Side-chain changes in a minibinder against an ArnR1-like winged helix protein

The starting design is a helical minibinder of 75 residues, modelled with its first, third and fourth helices against an ArnR1-like winged helix-turn-helix domain-containing protein from Aeropyrum.

Target sequence: MEGLIYAVLKAIGENGVLTPGDAVRLVSAPRYRVLAAFQVLEELGLAETIYSRGSHKVFALTSLGRKVLLAVENGLTIRGLLEEGVERASPTLSEASSADQVISSGT

Starting binder: SIEAIMAMLSPLDDLVENLEIPEEEEEEEEEDEDKLWKKIRKKNSDMLIMYLKKILKENPGLPSELKSVIEKKIS

Modelled complex:
Amino acid sequence: MEGLIYAVLKAIGENGVLTPGDAVRLVSAPRYRVLAAFQVLEELGLAETIYSRGSHKVFALTSLGRKVLLAVENGLTIRGLLEEGVERASPTLSEASSADQVISSGT
Amino acid sequence: SIEAIMAMLSPLDDLVENLEIPEEEEEEEEEDEDKLWKKIRKKNSDMLIMYLKKILKENPGLPSELKSVIEKKIS
């Protein structure tokens, strides 16, 4: 279950450079939301406009953007492997600690 | 940290999903994607600051370079 931000970030990284129009076709989301995702990535310094011609803008990931994409993909891979093999994952540490102290063998 | 970077995606998705562009949403302007970009930036800017503050507060493990960018946008 990936969000639009990751989908756009990944699309730029996989293609090297990408226009928002290309991304709209790839992620199947409303154009204004895709454009908003590009704007968010640009504001965070993860993507940058490398070329602009009329209404077309070409984006590429920055060095930081590539590091972020790699980190997210590694995290998704690890999380996917853990979820497939383990169904008893602890959602939060503090809540897990409290639940862990409630043992059913208290008889 | 990878977990902090992954955790920041959810608030950013919420920001994008809560964005509304009524004027452009109701009628498609021909050859005016630059106007759409400007409207998106304008409407998004205040909401972005709010979400970025939340991200910093909730994700102290973010890389220093990313934290610096976010802090610059907030201020």

All structures and effects on binding described here are computed predictions, not measurements.

The binder's first helix lays nonpolar side chains along target Ile5, Val40, Ala71 and Val72. Its third helix sets Trp37 among target Phe38, Lys57 and Phe59, and its fourth covers target Leu44 and Leu64. Each mutant is made from the best design so far, called the parent, and compared with it.

The first mutant is S10R+L19F+K72R. Binder Leu19 only grazes target Tyr32, Arg33 and Ala36, while Ser10 and Lys72 make no lasting contact. Against the parent, predicted binding is stronger, and all three changes are kept. Phe19 rests on target Ala36 and Val40, and binder Leu15 and Val16 now reach Val40 too. Neither arginine engages the target, so the likeliest cause is the larger ring filling out a nonpolar patch.

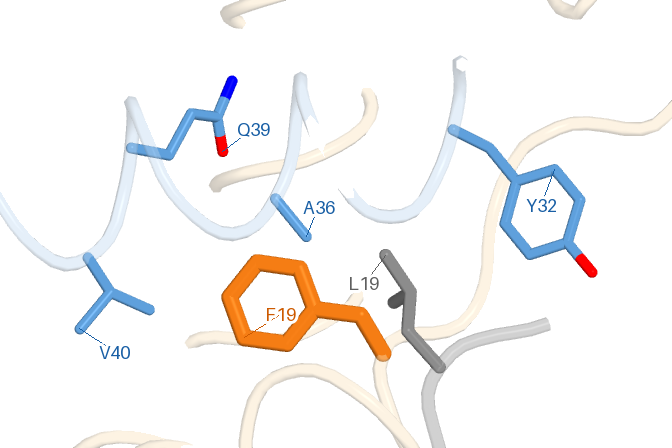
L19F, with the old side chain gray, the new one orange, and target Tyr32, Ala36, Gln39 and Val40 blue. Here and below, any dashes link polar atoms that lie close in one sampled model; the text follows the consensus of the predictions, so the two can differ.

In V16A+E26L+K73W, binder Val16 starts among target Ile5, Arg33, Ala36, Ala37 and Val40, Glu26 brushes target Tyr32, and Lys73 forms a salt bridge with target Glu43. With these changes applied, binding is expected to be greatly reduced. Ala16 reaches only target Leu4 and Ile5, and Trp73 hydrogen-bonds to Glu43 without pairing its charge. These losses probably outweigh Leu26's closer contact with Tyr32.

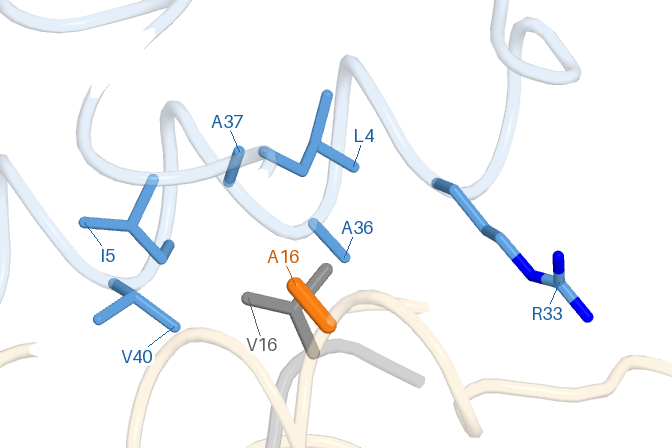
V16A beside target Leu4, Ile5, Arg33, Ala36, Ala37 and Val40.

E33N+L66K+K73L replaces binder Glu33, paired with target Arg31 and touching Ser55, along with Leu66 on target Leu64 and Lys73 on target Glu43. Introduced together, they give a predicted affinity that is badly compromised. The binder cannot be placed reliably, so its new contacts are unknown. Removing salt bridges while putting a charge against a leucine is a plausible cause.

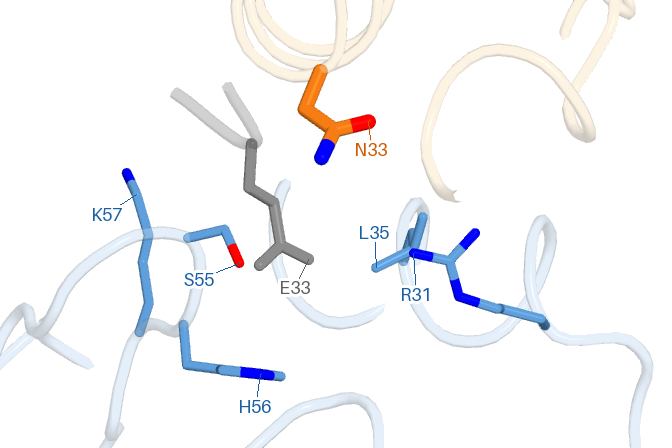
E33N, laid onto the parent's pose, with target Arg31, Ser55 and Lys57.

V16W+E65H+V69L alters the closely surrounded binder Val16, as well as Glu65, which meets target Leu64 and Lys67, and Val69, which lies on target Leu44. Following these changes, the binder is predicted to hold far less tightly. No dependable arrangement of the complex emerges. Tryptophan may simply be too large for the space valine occupies, though the other changes could share the blame.

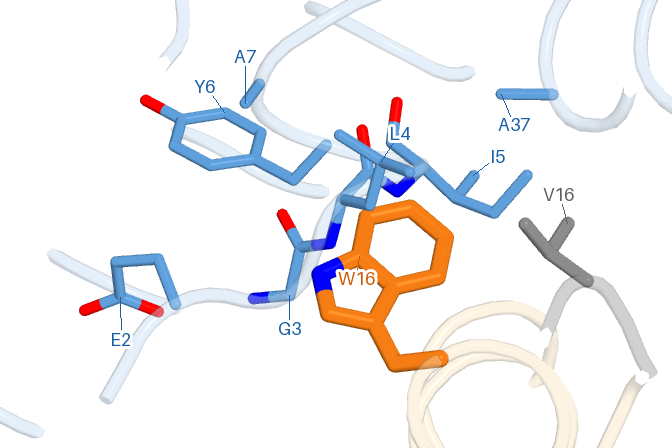
V16W, superposed on the parent's pose, with target Leu4, Ile5, Tyr6 and Ala37.

In E3M+I21M+S45M, only binder Ile21 has a steady partner beforehand, target Tyr32. Compared with the parent, modelled binding is stronger, so the three methionines carry forward. Met21 stays on Tyr32, Met45 skims target Glu43, and Met3 makes no regular contact. A flexible methionine may fit the aromatic ring better, but the contacts do not clearly explain the gain.

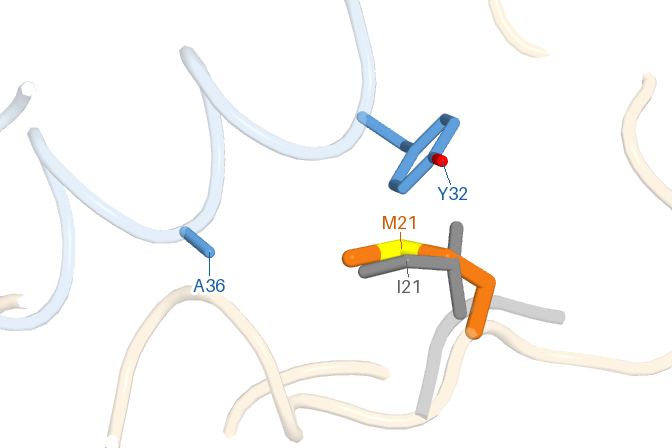
I21M with target Tyr32 and Ala36.

D13L+E17Y+K73N removes three binder charges. Asp13 hydrogen-bonds to the backbone of target Leu4 and Ile5, Glu17 lies against target Arg33, and Lys73 pairs with target Glu43. With these applied, computed binding is sharply reduced, and the binder's position becomes uncertain. Aspartate suits the exposed backbone amides at the start of a helix, whereas a leucine side chain cannot bond to them. That loss may compound the missing salt bridge.

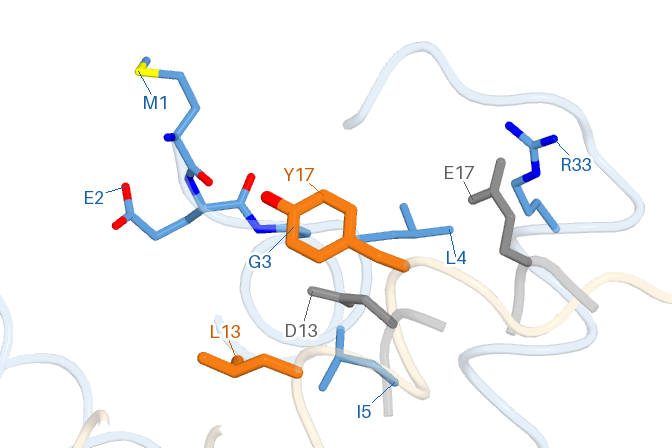
D13L and E17Y, laid onto the parent's pose, with target Gly3, Leu4, Ile5 and Arg33.

Next is W37F+L66I. Binder Trp37 contacts target Phe38, Gln39, Lys57 and Phe59 and hydrogen-bonds to Glu42, while binder Leu66 touches target Leu64. The pair gives a predicted affinity that is roughly conserved, and the parent stays. Phe37 gives up the hydrogen bond but adds target Pro20 and Leu35, and Ile66 adds target Val68. The gains and losses may cancel.

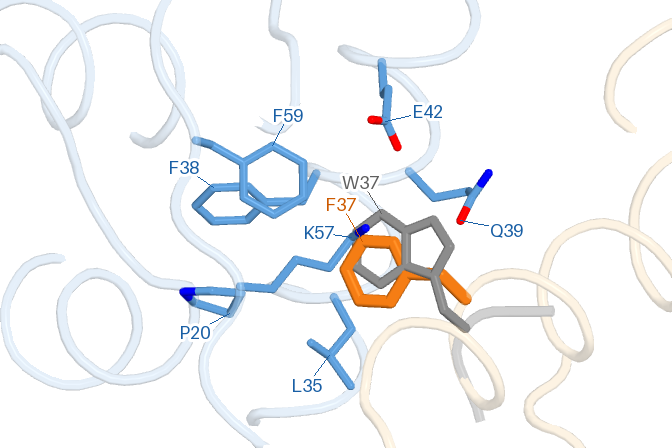
W37F among target Pro20, Leu35, Phe38, Gln39, Glu42, Lys57 and Phe59.

E33S+W37F combines the same ring swap with a change at binder Glu33, which in this parent touches target Ser55. Following these changes, the binder is expected to bind more tightly, and it becomes the parent. Phe37 makes the contacts just described. Ser33 lies against target Ser55 and Lys57, and its backbone hydrogen-bonds to that of target Gly54. A small residue plausibly lets the helix approach this loop, though serine is not tested alone.

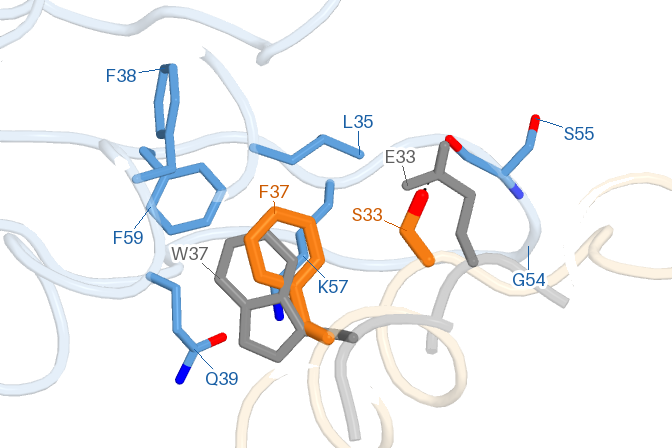
W37F and E33S with target Leu35, Phe38, Gly54, Ser55, Lys57 and Phe59.

I2V+E17M+E29D changes binder Ile2 on target Ala71, Glu17, now salt-bridged to target Arg33, and Glu29, which has no regular partner. Relative to the parent, predicted binding is about equivalent, and the changes are not kept. Val2 still meets Ala71, Met17 still lies along Arg33, and Asp29 stays free. The salt bridge at position 17 therefore seems dispensable.

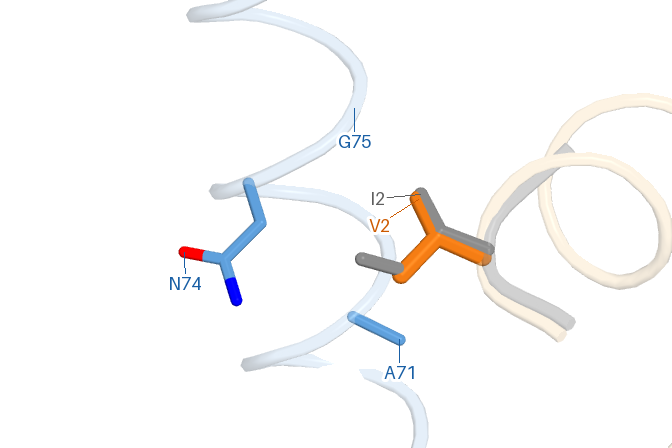
I2V near target Ala71, Asn74 and Gly75.

L12K+E17F+K73E replaces binder Leu12, which sits against target Ile5 and Leu44, and the binder's charged partners for target Arg33 and Glu43. With these applied, modelled binding is much reduced, and no trustworthy placement is found. Lys12 would bring a charge into a nonpolar patch, and Glu73 would face another carboxylate. Either could be costly.

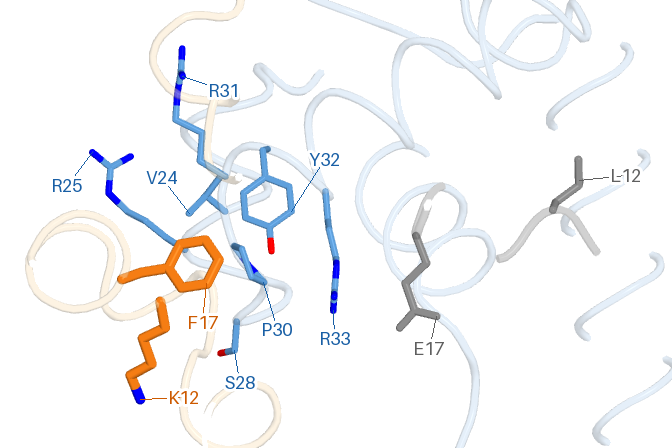
L12K and E17F, overlaid on the parent's pose, with target Arg31, Tyr32 and Arg33.

E29G+D32G+K35R involves residues at the edge of the interface: binder Asp32 brushes target Gly54, and the other two have no stable contact. Introduced into the binder, they give a computed affinity that is compromised. None of the new residues engages the target, and binder Ser33 loses its hold on the target loop. Glycines may loosen the backbone that positions the third helix.

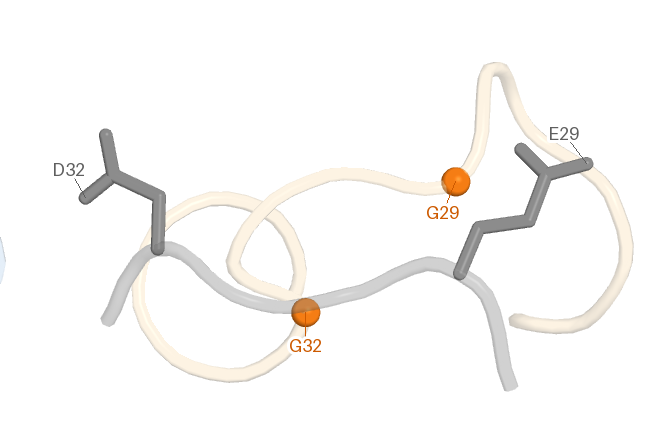
D32G and E29G, with the parent laid onto the mutant's pose.

F37W+I40V+S75N returns tryptophan to the pocket lined by target Pro20, Phe38 and Phe59, shortens binder Ile40 on target Leu35, and changes the unengaged Ser75. The resulting binder is predicted to bind far less tightly. Trp37 misses Pro20, Val40 shifts to target Ala36, Asn75 stays free, and binder Ser33 loses its backbone bond. The bulkier ring may hinder that close approach, but its effect cannot be separated from that of I40V.

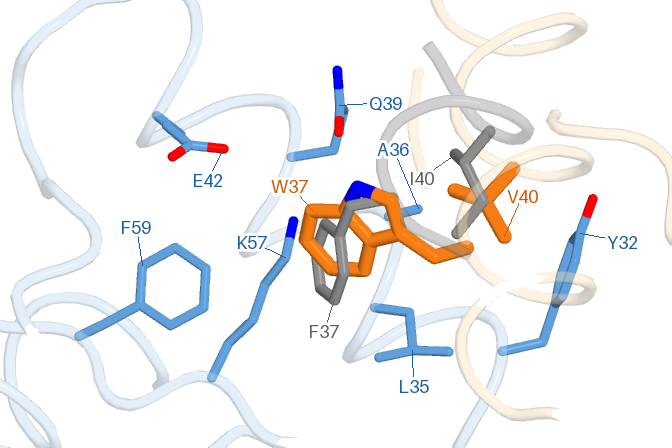
F37W and I40V with target Leu35, Ala36, Gln39, Lys57 and Phe59.

M6F+D34I+F37E alters binder Met6 on target Val72, Gly75 and Leu76, Asp34, which bonds to target Ser52 and Lys57, and Phe37 in its pocket. Set against the parent, predicted binding is far weaker. Phe6 adds target Arg79, but binder Ser33, Ile34 and Glu37 all lose contact. A carboxylate probably suits the largely nonpolar pocket poorly, and isoleucine cannot supply aspartate's polar bonds.

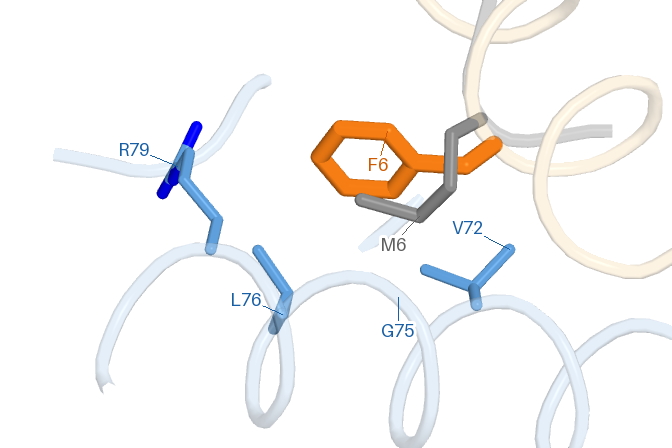
M6F against target Val72, Gly75, Leu76 and Arg79.

V16I+E31I+D34E changes binder Val16 in its nonpolar patch, Glu31, which skims target Gly54 and Ser55, and Asp34 beside target Ser52 and Lys57. With these applied, binding is expected to be about maintained, and the parent is retained. Ile16 keeps target Ile5, Ala36 and Ala37, Ile31 remains peripheral, and Glu34 preserves both polar bonds. Similar chemistry seems to make an extra carbon tolerable at positions 16 and 34.

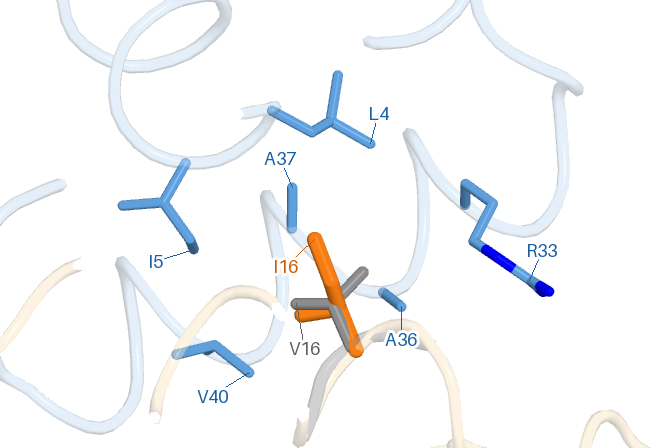
V16I with target Ile5, Arg33, Ala36, Ala37 and Val40.

In L36D+R41Y+V69I, binder Leu36 initially grazes target Arg31 and Leu35, Arg41 pairs with target Glu43, and Val69 rests on target Leu44. The changes give a lower predicted affinity. Ile69 keeps Leu44, but Asp36 has no partner, Tyr41 only brushes target Gln39, and binder Ser33 leaves the loop. The lost salt bridge is a likely contributor.

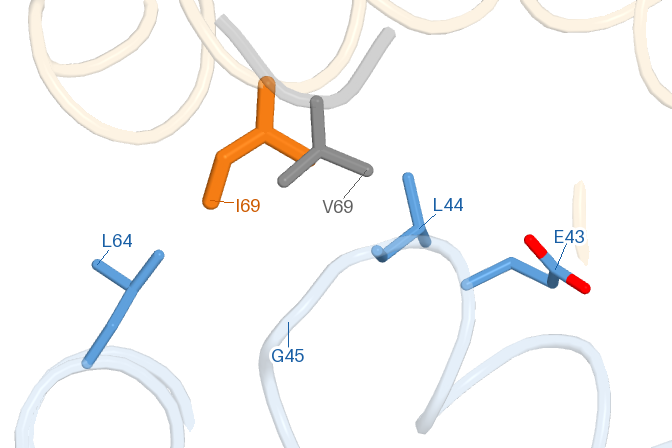
V69I with target Glu43, Leu44, Gly45 and Leu64, the parent laid onto the mutant's pose.

I2T+D13N+F37W changes binder Ile2 on target Ala71, Asp13 on the backbone of target Leu4 and Ile5, and Phe37 in the pocket. Following these changes, the binder is modelled as binding less tightly. Asn13 preserves the backbone bonds, while Thr2 makes only glancing contact and Trp37 again misses target Pro20. Poorer packing may be responsible, although the lost charge at position 13 could also matter.

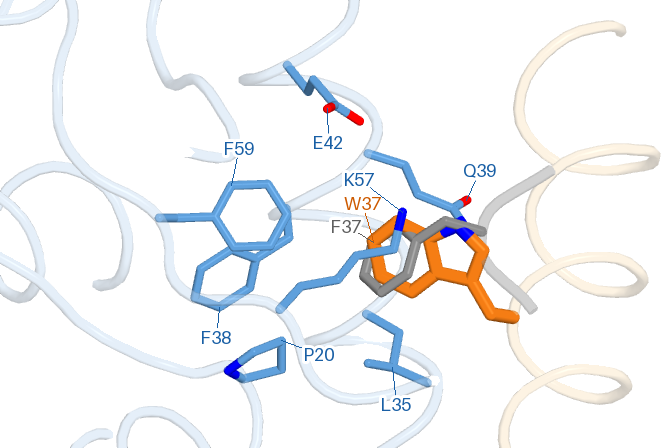
F37W among target Pro20, Leu35, Phe38, Gln39, Lys57 and Phe59.

E31Q+S33K+F37Y changes binder Glu31 near the target loop, Ser33 against target Gly54, Ser55 and Lys57, and Phe37 in the adjoining pocket. Versus the parent, computed binding is weaker. None of the new residues holds a contact, and binder Asp34 and Ile40 lose theirs too. Lysine may be too long or be repelled by target Lys57, and tyrosine's hydroxyl may be hard to bury.

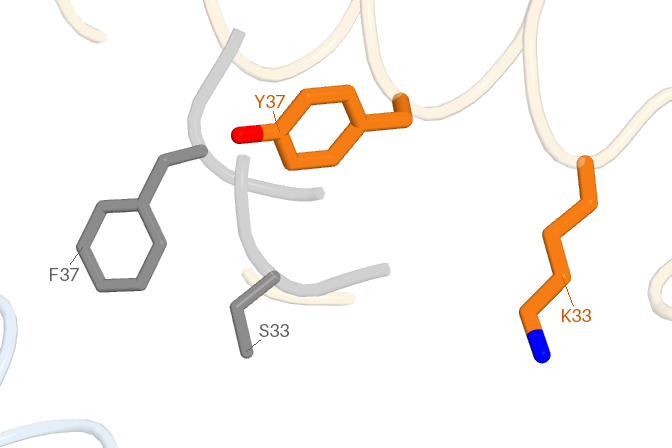
F37Y and S33K, with the parent superposed on the mutant's pose.

The best design overall is the parent established by E33S+W37F. It carries E3M+S10R+L19F+I21M+E33S+W37F+S45M+K72R, has a confidently modelled interface, and is predicted to bind far better than the starting design.

Final binder: SIMAIMAMLRPLDDLVENFEMPEEEEEEEEEDSDKLFKKIRKKNMDMLIMYLKKILKENPGLPSELKSVIERKIS

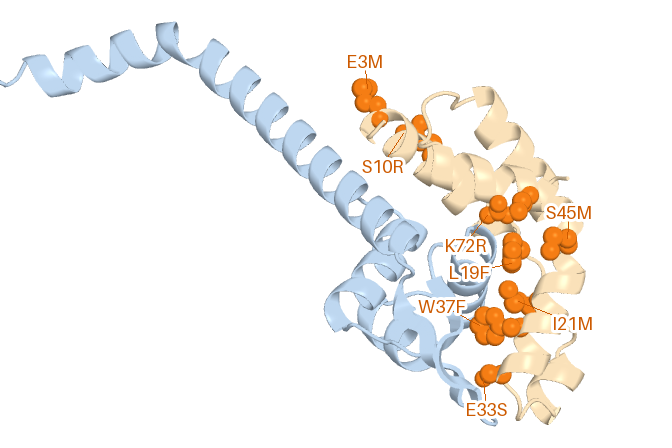
The final complex, with the target pale blue, the binder pale orange, and side chains that differ from the start as orange spheres.

Because the changes come in groups, preferences at single positions are inferences. The predictions favor a nonpolar face on and just beyond the binder's first helix: Leu12 against target Ile5 and Leu44, valine or isoleucine at 16, and Phe19 over target Ala36 and Val40. Binder position 13 appears to want a hydrogen-bond acceptor for the target backbone, while position 17 tolerates methionine.

On the binder's third helix, they favor a small Ser33 against the target loop, an acidic residue at 34 for target Ser52 and Lys57, and phenylalanine at 37 in the pocket. They also favor keeping binder Arg41 and Lys73 beside target Glu43, and every mutant that replaces Lys73 fares far worse. They argue against charges at binder positions 12, 37 and 66, a tiny or very bulky residue at 16, a larger ring at 37 once Ser33 is present, and glycines leading into the third helix.